# Substitutions in a minibinder against a bacterial BolA family regulator

A tyrosine on one of the target's helices was the landmark of this site, which also took in a strand and nearby histidine-bearing loops. The target was a bacterial BolA family transcriptional regulator, and the binder was a helical protein of 81 residues. All structures, and every gain, loss or tie reported here, were computed rather than measured.

Target sequence: MSLIDEYKNRIQSSLSPTFLEVVDGSASHRGHAGAQNAGPISHLGIRIKAEALQGLLPVAQHQKIYALFADELASGAIHALQIEVLSG

Starting binder: NRAREYVERQLREFIRALLDIARAAKRTGLPRSAIESLMDSLRDFFRSMAAQSPEVAEILVRHADEYERRFREEVERILSQ

At the start, the binder's first helix lay against target L57, P58, V59, H62, L73 and the tyrosine, Y66. Its second helix shared much of that surface and extended to target H79, Q82 and I83. Each variant was made from, and compared with, the best design so far, called the baseline.

## 1. A51R

Binder A51, in the second helix, had no steady contact with the target. With arginine there, the design was more likely to bind, by the model, and became the baseline.

R51 only brushed target I83 and E84, while a hydrogen bond to the I83 backbone passed from binder R47 to S48. A positive charge near acidic E84 may have helped, although no salt bridge appeared.

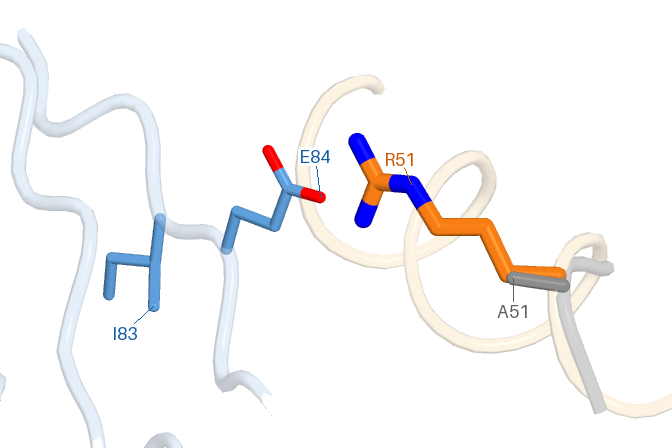
A51R beside target I83 and E84, with the old side chain gray, the new one orange and target residues blue. In every panel, a dashed line is a polar contact in that particular model; the discussion ignores those that don't recur across predictions.

## 2. S33G + S41N

Binder S33, in a loop, had no lasting contact, while S41, in the second helix, touched and hydrogen-bonded to target Y66. The modelled interface improved, and both substitutions were carried forward.

G33 grazed target G34 and H79. N41 kept the Y66 bond, met A80 and hydrogen-bonded to the backbone of H79 and L81. An amide reaches farther than a hydroxyl and offers more bonding groups, making N41 a plausible cause, though neither substitution was tested alone.

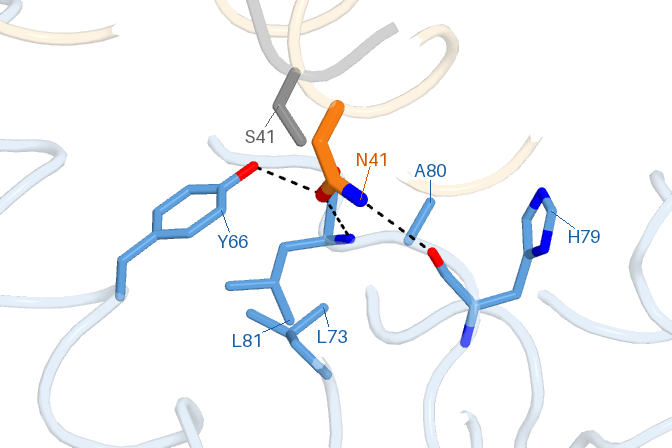
S41N among target Y66, L73, H79, A80 and L81.

## 3. A24L + E36D

Binder A24, in the first helix, lay just within reach of target A74, and E36, in the second, skimmed A33, G34 and H79. The modelled interface held level, so the baseline stayed.

L24 rested against A74, and the shorter D36 kept only a faint touch on H79. These peripheral changes may have mattered little or offset each other.

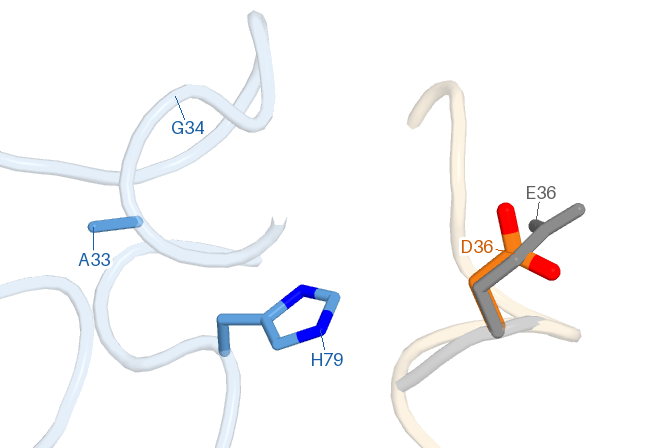
E36D near target A33, G34 and H79.

## 4. Y6F + D40N

Binder Y6, in the first helix, leaned on target L57. D40, in the second, hydrogen-bonded to target H32 and H79 and lay against the latter. This variant was less likely to bind, by the model, and was dropped.

F6 still met L57, but N40 retained only the H79 bond. A neutral amide may suit these histidines less well than a carboxylate, although losing the tyrosine hydroxyl could also have contributed.

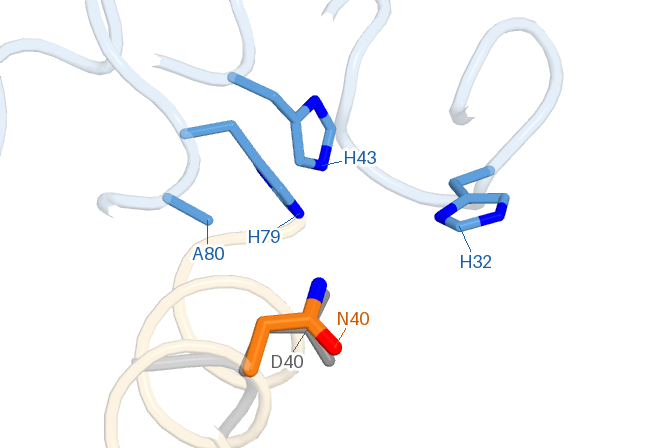
D40N with target H32, H43, H79 and A80.

## 5. Q10E

From the first helix, binder Q10 covered target L57, P58 and V59 and hydrogen-bonded to the V59 backbone. The modelled interface deteriorated with glutamate, which was discarded.

E10 kept the bond but lost P58. Since the two side chains are similar in shape, the likely cost was placing a charge against a nonpolar patch.

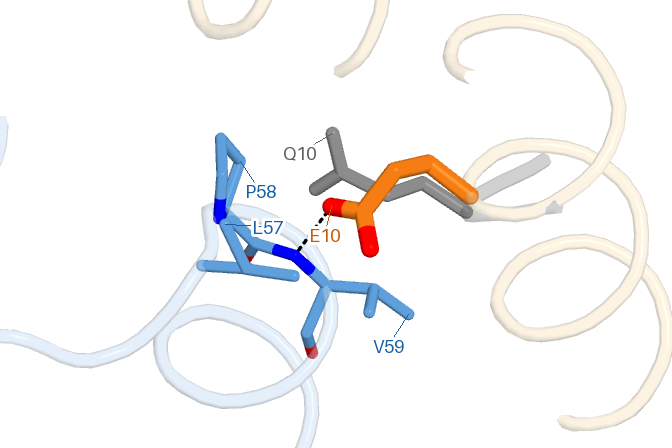
Q10E against target L57, P58 and V59.

## 6. L18I + R32L

Binder L18, in the first helix, had marginal contact with target Y66, and loop residue R32 shared a backbone hydrogen bond with target N37. By the model, the pair made binding less likely, and the baseline was retained.

I18 pressed against Y66 and L32 against N37, but the hydrogen bond disappeared, as did binder F14's contact with target H62. Either substitution could have been responsible, perhaps by unsettling nearby packing.

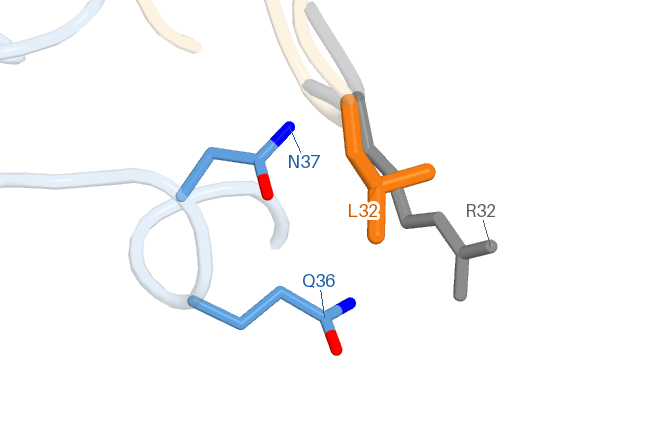
R32L beside target Q36 and N37.

## 7. E36S

Binder E36 made only glancing contact with target A33, G34 and H79. Serine left the modelled interface essentially unchanged and was not adopted.

S36 just reached H79. As with the earlier aspartate, shortening this side chain seemed to cost little.

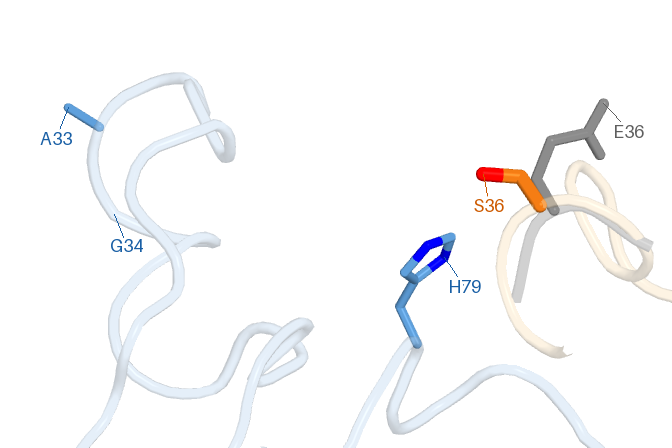
E36S near target A33, G34 and H79.

## 8. A25V

Binder A25, late in the first helix, sat against target A74. The valine variant was about as likely to bind, by the model, and was set aside.

V25 kept that contact, while binder I21 traded A74 for Y66 and R51 lost a bond to the target I83 backbone. The extra bulk apparently rearranged contacts without net benefit.

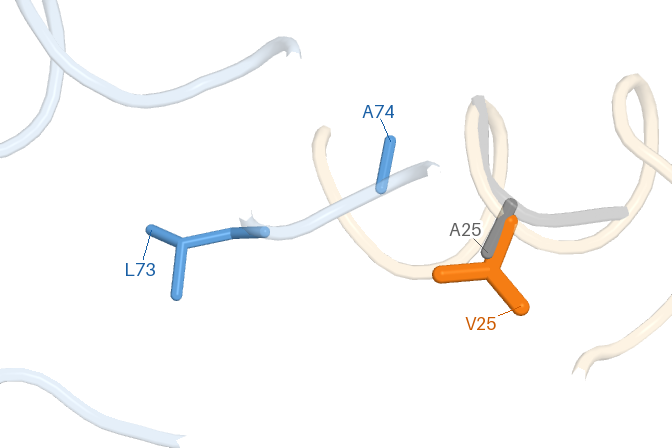
A25V next to target L73 and A74.

## 9. D40H

Binder D40, hydrogen-bonded to target H32 and H79, was now replaced alone. The modelled interface deteriorated, so aspartate stayed.

H40 lost both bonds and merely grazed target A80. A bulky ring was probably a poor stand-in for a compact, charged acceptor facing histidines.

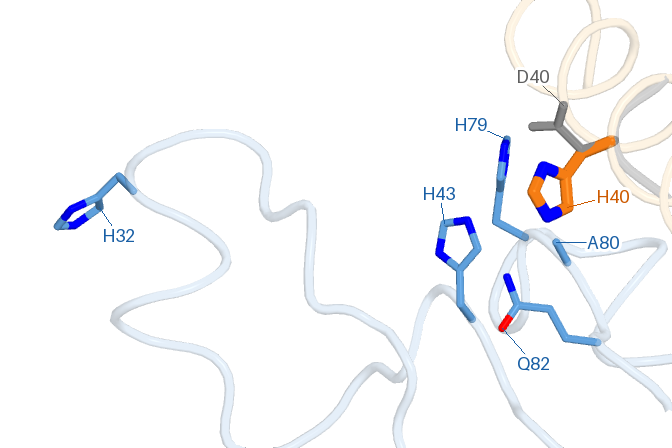
D40H among target H32, H43, H79, A80 and Q82.

## 10. N41D

Binder N41 linked target Y66 to the backbone of H79 and L81 and also touched A80. With aspartate, the design was far less likely to bind, by the model, and was rejected.

No reliable pose emerged, so new contacts could not be read. Aspartate has asparagine's shape but cannot normally donate a side-chain hydrogen bond as serine and asparagine can. A partly buried negative charge near backbone carbonyls would plausibly be costly.

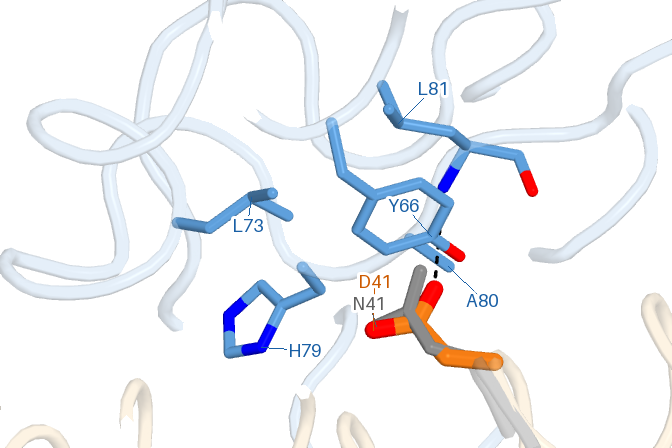
N41D with target Y66, L73, H79, A80 and L81.

## 11. R32E

Binder R32 was tied to target N37 by a backbone hydrogen bond. Reversing its charge made no clear difference to the modelled interface, and the baseline stood.

E32 lay against N37 and hydrogen-bonded to it. Either charge seemed acceptable here, perhaps because a polar link survived in both cases.

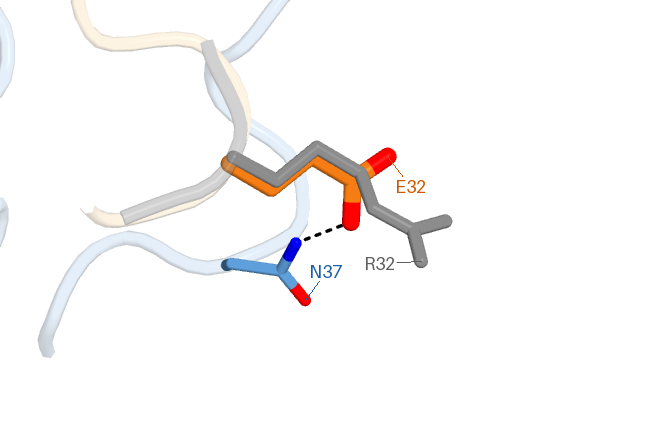
R32E beside target N37.

## 12. S48A

Binder S48, in the second helix, hydrogen-bonded to target H62 and the I83 backbone. By the model, alanine left the likelihood of binding about the same, and serine was kept.

A48 lost both bonds and only brushed H62, so the contacts did not explain the tie. Alanine's preference for helices may have compensated.

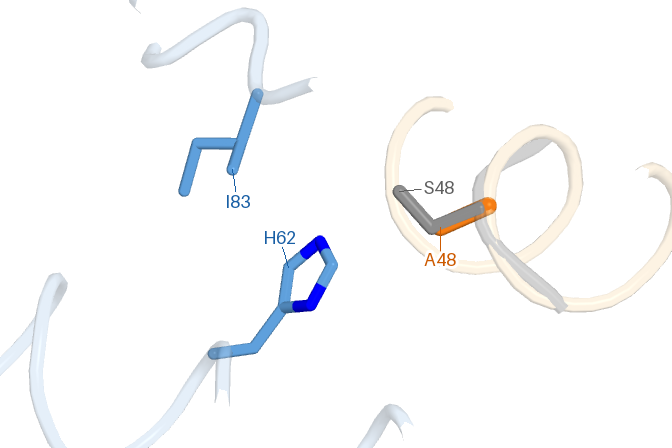
S48A near target H62 and I83.

## 13. G33N

In the binder's loop, G33 lightly touched target G34 and H79. The modelled interface neither improved nor deteriorated appreciably, and the baseline continued.

N33 settled against target G34. The position evidently did not require glycine, although asparagine also tolerates unusual loop geometry.

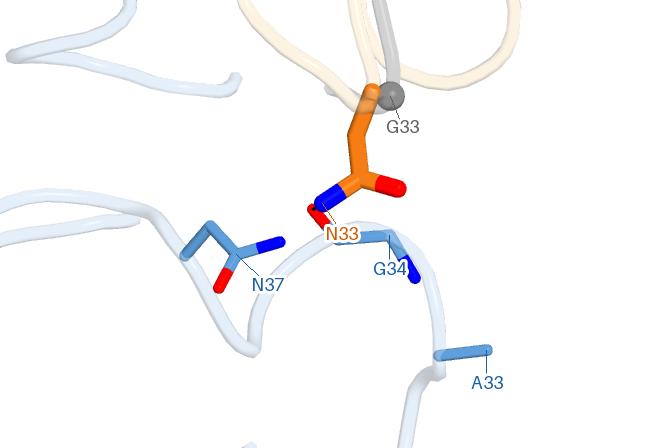
G33N alongside target A33, G34 and N37.

## 14. F14K

Binder F14, in the first helix, lay against the rings of target H62 and Y66. The modelled interface deteriorated severely with lysine, which was discarded.

The complex could no longer be placed with confidence. Exchanging a flat hydrophobic ring for a flexible, charged chain probably removed central packing and forced a charge away from water.

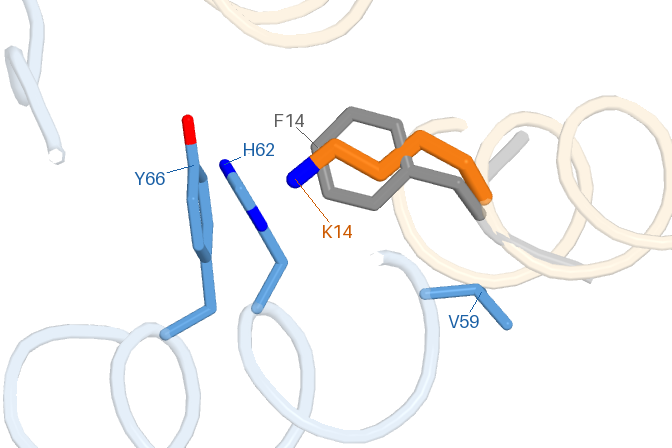
F14K laid onto the earlier design's pose, with target V59, H62 and Y66.

## 15. D40T + Q52M

Binder D40 engaged target H32 and H79, while Q52, in the second helix, rested on P58. The variant was less likely to bind, by the model, and neither substitution was kept.

M52 still met P58, but T40 gave up the histidines for contact with A80. This echoed the other replacements of D40 and made it the likelier cause, without isolating it.

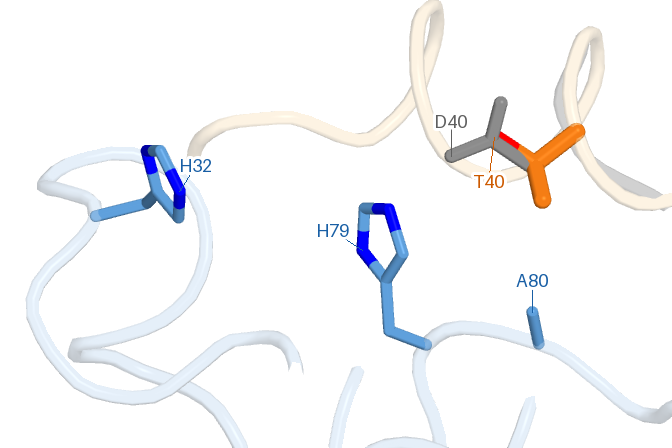
D40T near target H32, H79 and A80.

## 16. A17V

Binder A17, about a helical turn from F14, made no consistent target contact. The modelled interface improved with valine, and this variant became the baseline.

V17 reached target Y66. Its added methyl groups probably filled space beside the ring that alanine had left open.

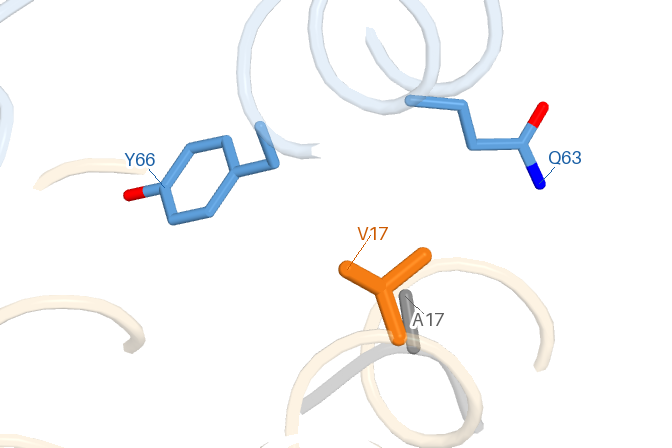
A17V beside target Q63 and Y66.

## 17. A25L + Q52M

Binder A25 touched target A74, and Q52 touched P58. By the model, the variant was about as likely to bind as the baseline, which was retained.

L25 only skimmed target L73 through G76, and M52 preserved the P58 contact. As with valine, extra bulk at position 25 seemed mainly to reshuffle neighbouring contacts.

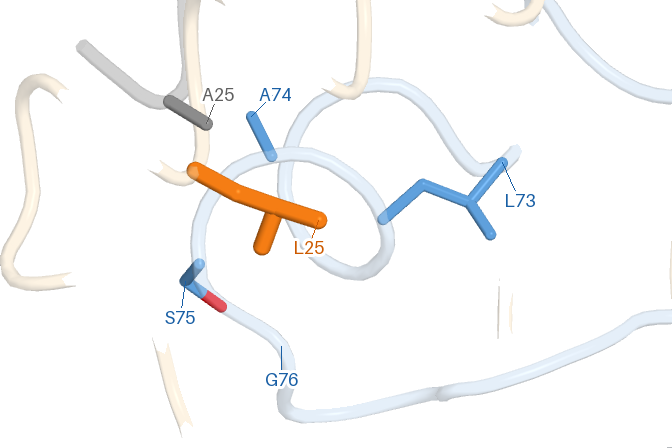
A25L along target L73, A74, S75 and G76.

## The final design

The best design was variant 16, carrying A17V + S33G + S41N + A51R. By the model, it was far more likely to bind than the starting design, and its interface was predicted with confidence.

Final binder: NRAREYVERQLREFIRVLLDIARAAKRTGLPRGAIESLMDNLRDFFRSMARQSPEVAEILVRHADEYERRFREEVERILSQ

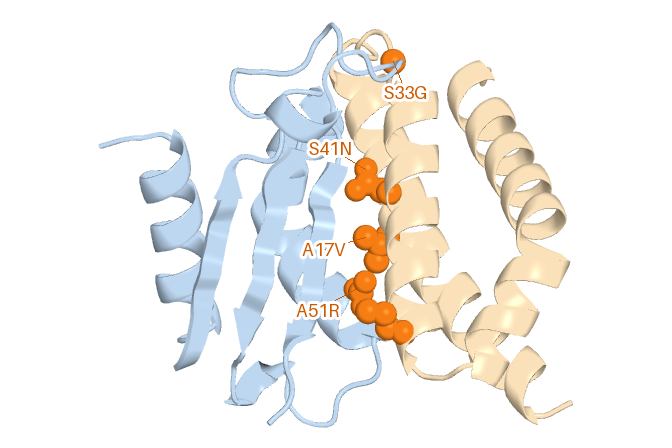
The final complex, with the target pale blue, the binder pale orange and side chains that differ from the start as orange spheres.

## What the target wants from a binder

The predictions favored nonpolar cover around target Y66, with an aromatic ring at binder position 14, also meeting H62, and a compact hydrophobe such as valine at 17. Next to this, they favored a neutral amide at binder 41, bridging Y66 and the backbone of target H79 and L81.

Around that core, they preferred aspartate at binder 40, facing target H79 and H32, uncharged glutamine at 10, over target L57 to V59, and arginine at 51, near target I83 and E84. Binder positions 25, 32, 33, 36 and 48 each tolerated some change without predicted gain.

The clearest things to avoid were lysine at binder 14 and aspartate at 41, followed by glutamate at 10 and loss of the carboxylate at 40. Overall, the predictions favored an uncharged centre with well-matched charges toward its rim.